# Nanobody substitutions at a dienelactone hydrolase surface

This site on dienelactone hydrolase posed a problem of mixed chemistry. Serines, histidines and exposed backbone offered hydrogen bonds, arginines added positive charge, and hydrophobic side chains lay among them. A nanobody had to cover the greasy patches while replacing the water it stripped from the polar groups.

Target sequence: MTTLRIPAGTASLEGDLVEPPGGRAVVVFAHGSGSSRHSPRNRRVAAFLNEQGFGTLLFDLLTPEEGEMDARTARLRFDIGLLAGRLGRVVAWLRAGPAPPSVGLFGASTGAAAALVAAARRPGDVAAVVSRGGRPDLAGPDLAEVRSPTLFVVGGQDRQVLALNEQALEAMGGPAAGHRLVVVPGAGHLFEEPGALEEVGRLTAQWFREHLSE

Starting nanobody: EVQLVESGGGVVQPGGSLRLSCAASGFIFSDLNLYWYRQAAGIERELIASINYDDETNYVDSVKGRFTISRDNSENTMYLQMNSLRAEDTGLYYCAAQDEVRPTPSDGEFLYWGQGTLVTVSS

Structure prediction before any mutation:
Amino acid sequence: MTTLRIPAGTASLEGDLVEPPGGRAVVVFAHGSGSSRHSPRNRRVAAFLNEQGFGTLLFDLLTPEEGEMDARTARLRFDIGLLAGRLGRVVAWLRAGPAPPSVGLFGASTGAAAALVAAARRPGDVAAVVSRGGRPDLAGPDLAEVRSPTLFVVGGQDRQVLALNEQALEAMGGPAAGHRLVVVPGAGHLFEEPGALEEVGRLTAQWFREHLSE
Amino acid sequence: EVQLVESGGGVVQPGGSLRLSCAASGFIFSDLNLYWYRQAAGIERELIASINYDDETNYVDSVKGRFTISRDNSENTMYLQMNSLRAEDTGLYYCAAQDEVRPTPSDGEFLYWGQGTLVTVSS
């Protein structure tokens, strides 16, 4: 794992990169509101993906200075346009060069909205998306423009989020457009129940194995 | 119906300690990002400490090392331990919560609020 700074326009974002064996596929994580690249849930999923042969990038969507501002207002964490723009620039940075990796996005909660907007705006750069307990409704009109195959993973006890994800799947054209929703029975929003996060990891690895190039 | 209720405020001498509590009901507490704000007379409400659903904490400089935020998910309660209190800590202390599950209208309001508990530090 390599800690590095990632240029994203005028911002410099902190990130932790695990290089993929053979340099082929990287999963970029978009953390949820109030979280960071240090999310223990995201790190557990990332570690499992690394064991499955994927590279991973966990990074902070906000700079340290913006994190201080956001601690006072709680506003930047909901600026989906800002967050998606940064995520898109991070993806472009990863794919710079003669042999770019295939990139998948994993988004948690509000991070899922950022991932969907980034995928909508950069369809050639994002091969697939996984949303864990996501808020795809926050992607707004960009949701209908998502071409990348998207897996929504939602806890069965996370009822309001489930309804929002069902509506998003339908707005995106459903399974006929290459998208899928899977319910993890008994799981809540954070997938803390025994076995729940492991199931998220398994579903995520399966989706990215199917949709990311070698 | 969702509710946040603060308690533990009172009058204390400089150098003293207080522990504030915020009891939450109607939420899935473990999903919440939680905050303490403070409002002194004539001043805007300011964030002083936060604890997210991953137990990551943040503090403004003026309270670092003196205040400790914590949460007990089994009791649906957040705490603020305040040590080495100073006159400048006087104010109304609010508990706040961000619930990612509930949709928030486009009015810009992202937080649920308690009613506040008064802390007075006087010599």

Residues are numbered sequentially along each chain, without an antibody scheme. All structures and effects on binding were computed, and none was tested experimentally.

At the outset, the nanobody's CDR1 hydrogen-bonded to target S33 and R77, its CDR2 lay against target G34, P40, R41 and L190, and its CDR3 reached target residues including F78, S109, R135 and H189. Each variant was made from the working design, meaning the best so far, which was initially the starting sequence.

1. The first design carried D31K, and the prediction was reduced binding. In CDR1, D31 had only grazed target H189 and L190, yet the lysine variant could not be placed reliably. Reversing the charge may have been unfavorable, but such marginal contacts did not explain the loss.

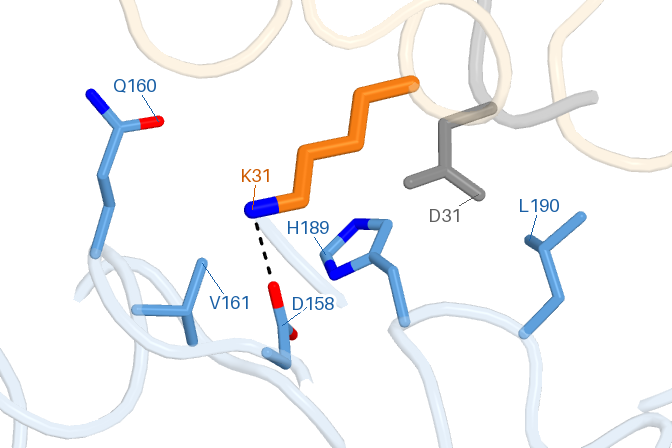
D31K near target D158, H189 and L190, with the old side chain gray, the new one orange and target residues blue. These views use one predicted model apiece and draw its polar contacts as dashes; a bond that most other predictions lack is treated as absent in the text.

2. As a variant of the working design, E100Y with F110Y was predicted to be a weaker binder. In CDR3, E100 had hydrogen-bonded to target S33, S109 and H189, and through its backbone to R135, while binder F110 rested on target F78. No dependable pose emerged. Tyrosine probably could not reproduce the carboxylate's network, although the substitutions were not separated.

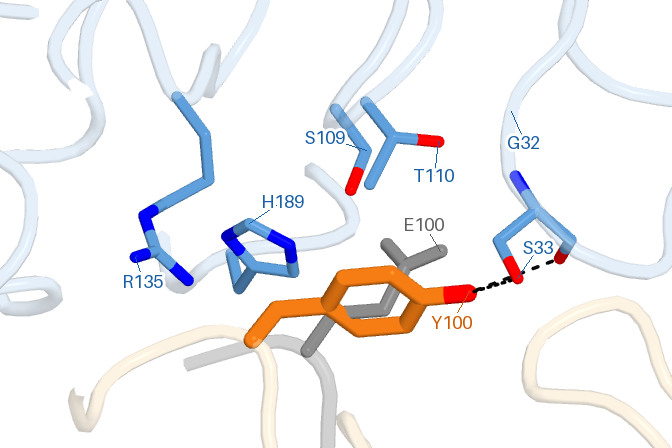
E100Y among target S33, S109, R135 and H189.

3. E100R left the predicted hold on the target looser, with no settled binding geometry. Glutamate can accept hydrogen bonds from target S33, S109 and H189, whereas arginine is longer, positive and chiefly a donor. It probably suited neither those partners nor the nearby target R135.

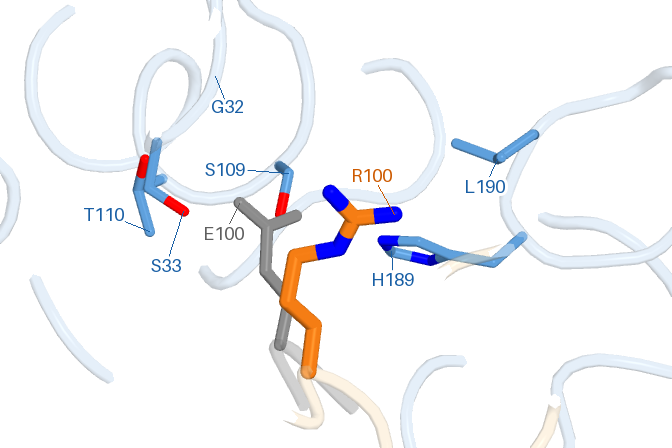
E100R laid onto the earlier design's pose, beside target S33, S109 and H189.

4. For Q98D, the computed result was reduced binding. Q98 in CDR3 had bridged target S33 and R77 by hydrogen bonds while leaning on F78. The variant's placement was uncertain. Aspartate might seem a good partner for arginine, but it is shorter and lacks the amide donor, so it may have failed to span the gap.

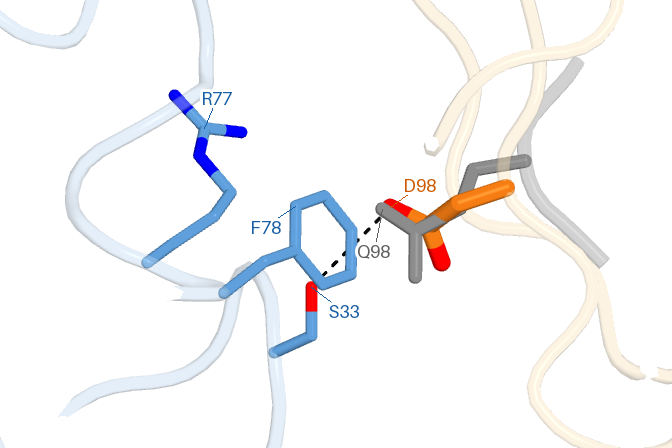
Q98D beside target S33, R77 and F78.

5. Combining Q98L and F110P gave a weaker predicted binder than the working design. Both original side chains had touched target F78, and the variant found no trustworthy pose. Leucine could not supply the glutamine's hydrogen bonds, while proline removed an aromatic ring and constrained the CDR3 backbone. Either could have contributed.

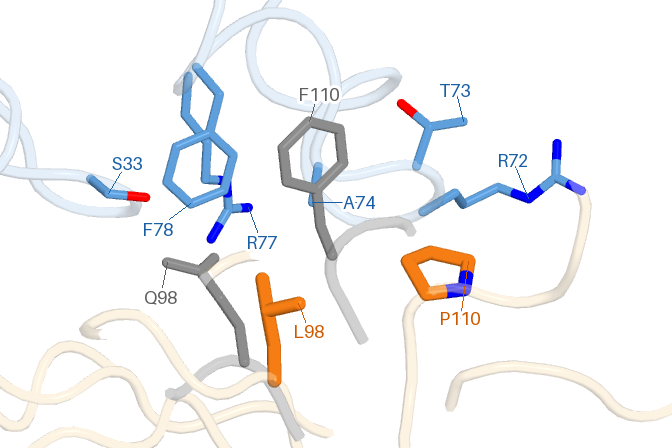
Q98L and F110P with target S33, A74, R77 and F78.

6. D31G with Q98F loosened the modeled grip on the target, and the complex was poorly defined. Phenylalanine could in principle stack on target F78, but could not replace the hydrogen bonds to S33 and R77. Glycine also removed a side chain near target H189 and may have made CDR1 more flexible, so the cause remained ambiguous.

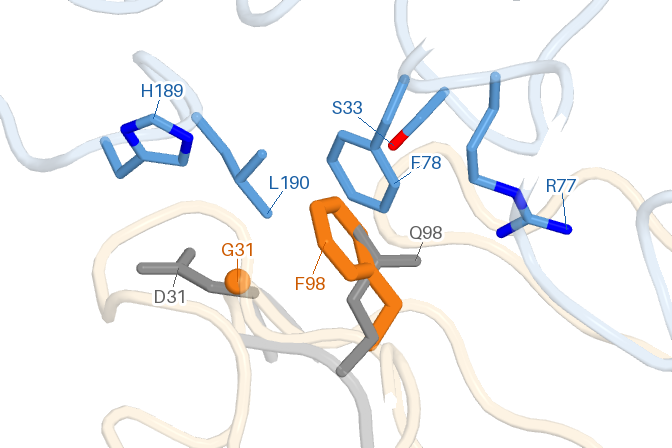
Q98F and D31G with target S33, R77, F78, H189 and L190.

7. Next came F110M, with essentially no predicted effect on binding. Methionine kept the contact with target F78 and reached L138, and binder L111 also settled against F78, while binder E100 lost a hydrogen bond to target S33. A flexible hydrophobic chain apparently could stand in for the ring, but without a net gain, F110 was retained.

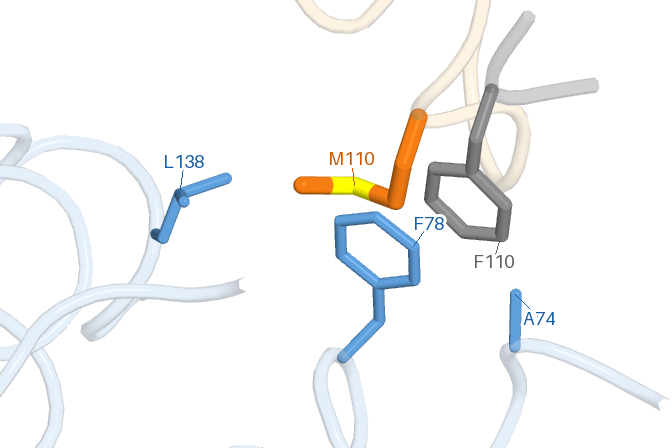
F110M beside target A74, F78 and L138.

8. The design bearing N33T and E56Y was expected to bind more weakly than the working design. N33 in CDR1 had hydrogen-bonded to the backbone of target S33, and E56 in CDR2 had skimmed target S36, H38 and P40. Threonine's shorter reach or tyrosine's bulk might have been responsible, but there was no reliable complex to inspect.

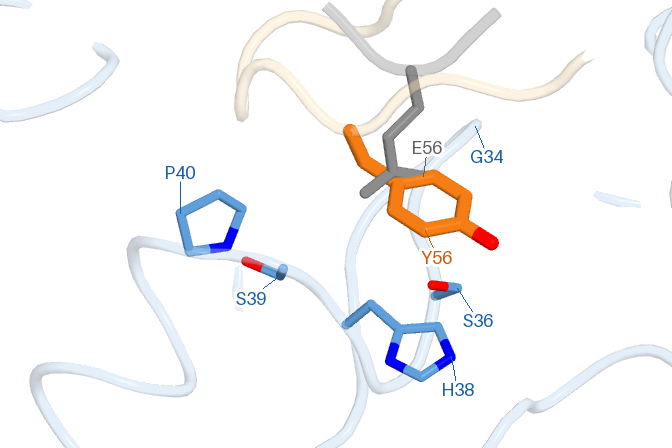
E56Y near target S36, H38, S39 and P40.

9. G108P left the computed hold looser than the working design's. This CDR3 glycine had made only glancing contact with target R75, and the variant had no clear placement. Proline restricts backbone angles, so an effect on loop shape in this sequence seemed more plausible than a lost contact.

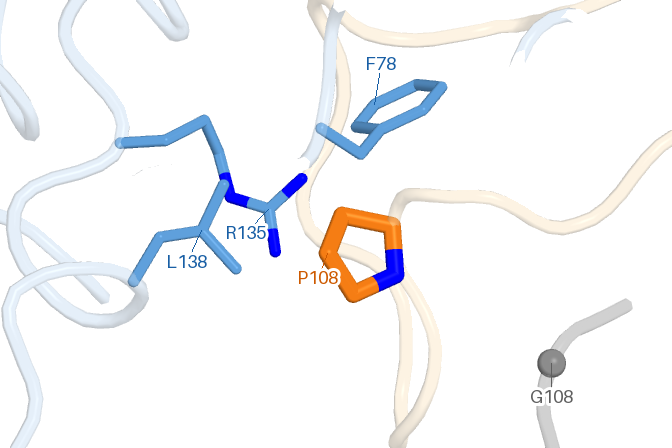
G108P laid onto the earlier design's pose, with target F78, R135 and L138.

10. For N33D with F110L, the prediction was reduced binding, without a convincing pose. If binder N33 had donated its hydrogen bond to the backbone of target S33, aspartate could not have done the same. Leucine remained hydrophobic but offered target F78 no aromatic face. Neither effect was isolated.

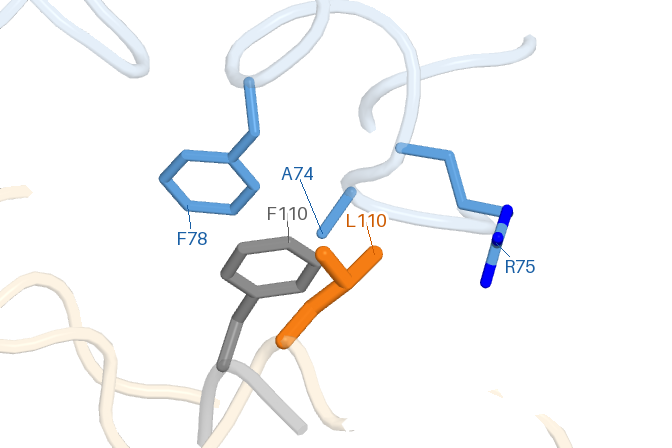
F110L beside target A74, R75 and F78.

11. On its own, Q98L made a weaker predicted binder, whose orientation was unresolved. Leucine is close to glutamine in size and could plausibly have covered target F78, but its side chain cannot hydrogen-bond to target S33 or R77. Together with the aspartate result, this suggested that the position needed both polarity and reach.

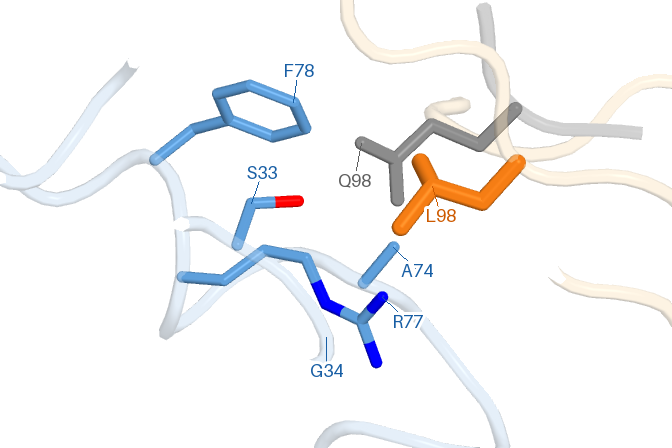
Q98L among target S33, G34, R77 and F78.

12. Y53D slackened the predicted hold on the target. Y53 in CDR2 had lain against target R41 and L190, and the aspartate variant could not be positioned with confidence. Any attraction to the arginine may have been outweighed by the cost of placing a charge beside that leucine and next to binder D54.

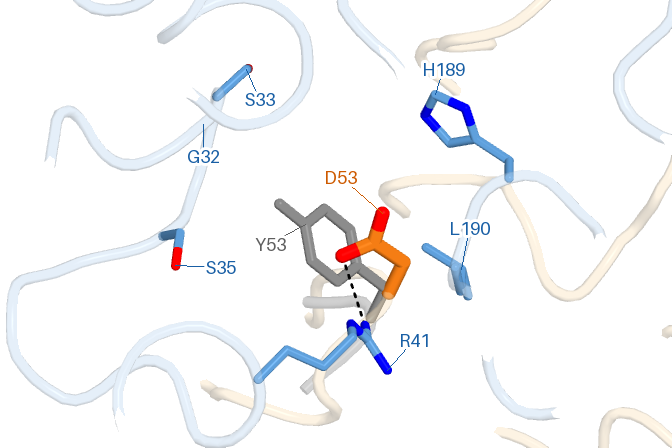
Y53D near target S35, R41 and L190.

13. With E56T, the calculation pointed to reduced binding. The binder's glutamate had merely brushed target S36, H38 and P40, and the threonine variant yielded no firm pose. A long polar side chain may have suited this edge better than a short branched one, but the contacts gave no clear explanation.

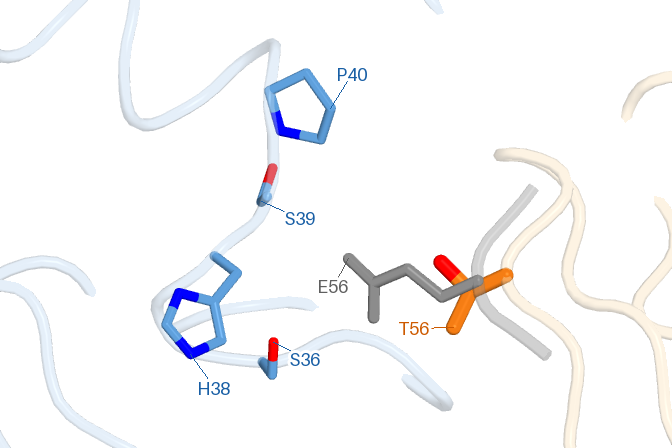
E56T beside target S36, H38, S39 and P40.

14. As a variant of the working design, P103Y was a stronger predicted binder. The CDR3 proline had scarcely reached target R135 and Q160. Tyrosine lay against target F78 and L138, and its backbone hydrogen-bonded to R135. Binder D31 also closed onto target H189, and binder P105 onto target L138. The ring probably covered an underused hydrophobic patch, while removing proline may have let the backbone adjust. P103Y was carried forward.

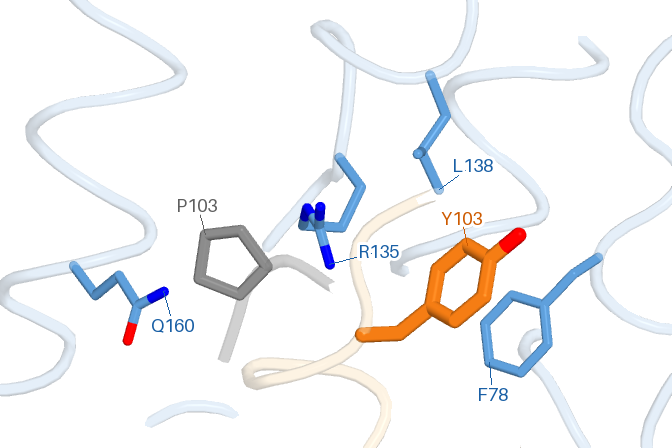
P103Y with target F78, R135, L138 and Q160.

15. Y53N left the modeled hold far tighter. Asparagine preserved the tyrosine's contact with target L190 and hydrogen-bonded to target R41 through both side chain and backbone. Neighboring binder D54 gained hydrogen bonds to target S39 and the R41 backbone and nestled against R41, although binder E100 lost its bond to the target S33 backbone. A smaller residue apparently let CDR2 seat more closely. Since the similarly sized aspartate had fared worse, neutrality or the amide donor probably mattered too, though that design lacked Y103. Y53N joined the working design.

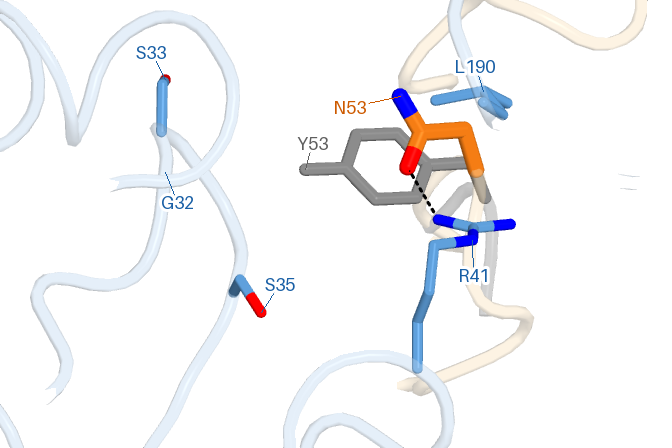
Y53N near target S35, R41 and L190.

16. V101I and G108P came together, and the prediction was enhanced binding. In CDR3, isoleucine kept valine's contacts with target Q160, V161 and H189 and its backbone hydrogen bond to R135. Binder position 108 had no persistent contact before or after. Elsewhere, binder Q98 gained packing against target R77, and binder E56 lost a hydrogen bond to target S36. Fuller packing or a stiffer loop could have helped, but neither substitution could be credited alone, and G108P had been unfavorable in the starting sequence. Both were kept.

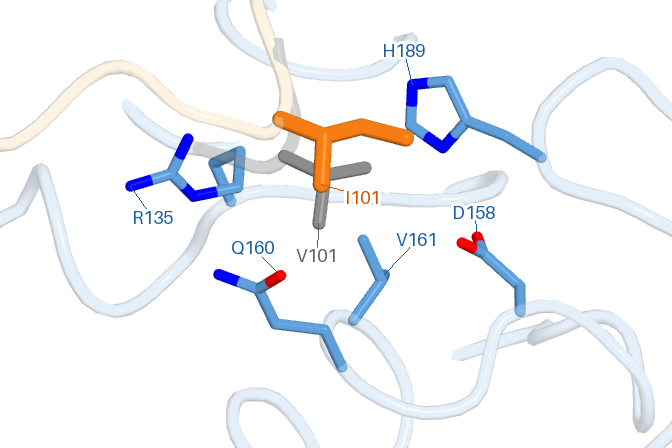
V101I among target R135, Q160, V161 and H189.

17. Compared with the working design, E109D was a weaker predicted binder. Neither acid at this CDR3 position made lasting contact with the target. Nevertheless, binder Q98 lost its packing against target R77 and binder I101 its backbone hydrogen bond to target R135, while binder E56 regained its bond to target S36. The shorter side chain may have acted indirectly through loop shape. E109 was retained.

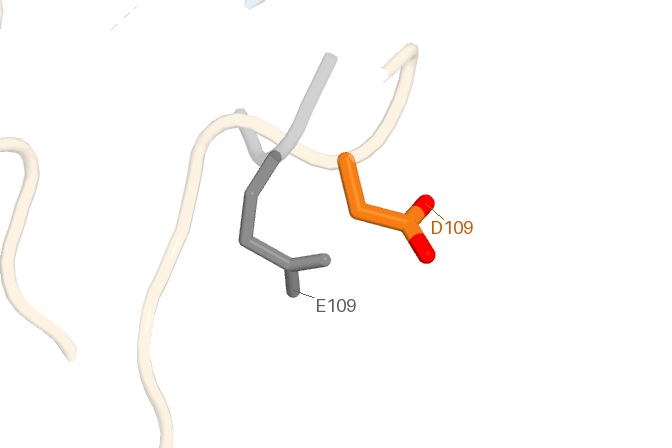
E109D, with no target residue close enough to be drawn.

The best of the series was design 16, carrying Y53N, V101I, P103Y and G108P. It ranked far above the start in predicted binding, and its interface was modeled with confidence.

Final nanobody: EVQLVESGGGVVQPGGSLRLSCAASGFIFSDLNLYWYRQAAGIERELIASINNDDETNYVDSVKGRFTISRDNSENTMYLQMNSLRAEDTGLYYCAAQDEIRYTPSDPEFLYWGQGTLVTVSS

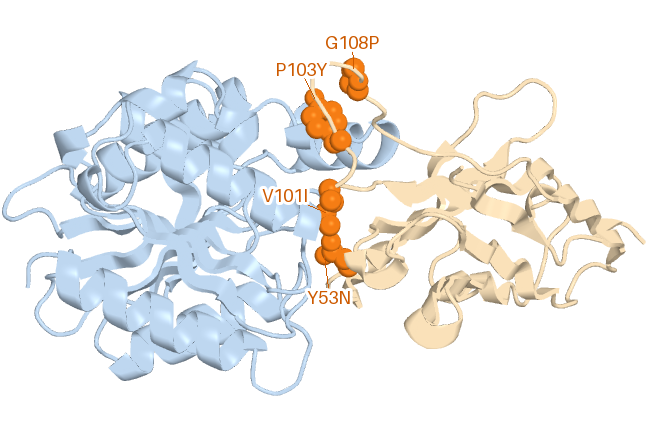
The final complex, with the target pale blue, the binder pale orange and the side chains that differ from the start as orange spheres.

The predictions favored a polar center with hydrophobic packing around it. At the center, binder Q98 supplied an amide long enough to bridge target S33 and R77, and binder E100 a carboxylate for target S33, S109 and H189. In CDR2, the preference was for a small neutral amide at 53, beside the acidic D54 that formed a salt bridge with target R41. Target F78 and L138 were well served by tyrosine at binder 103, while binder 110 accepted phenylalanine or methionine. An aliphatic side chain at binder 101 covered target V161 and H189, although isoleucine there was assessed only alongside P108.

The predictions argued against replacing binder E100 with a positive residue, exchanging Q98 for a shorter acid or a hydrophobe, or putting aspartate at 53. They also favored keeping the binder's peripheral acids D31, E56 and E109, where substitutions were costly despite little or no direct contact with the target.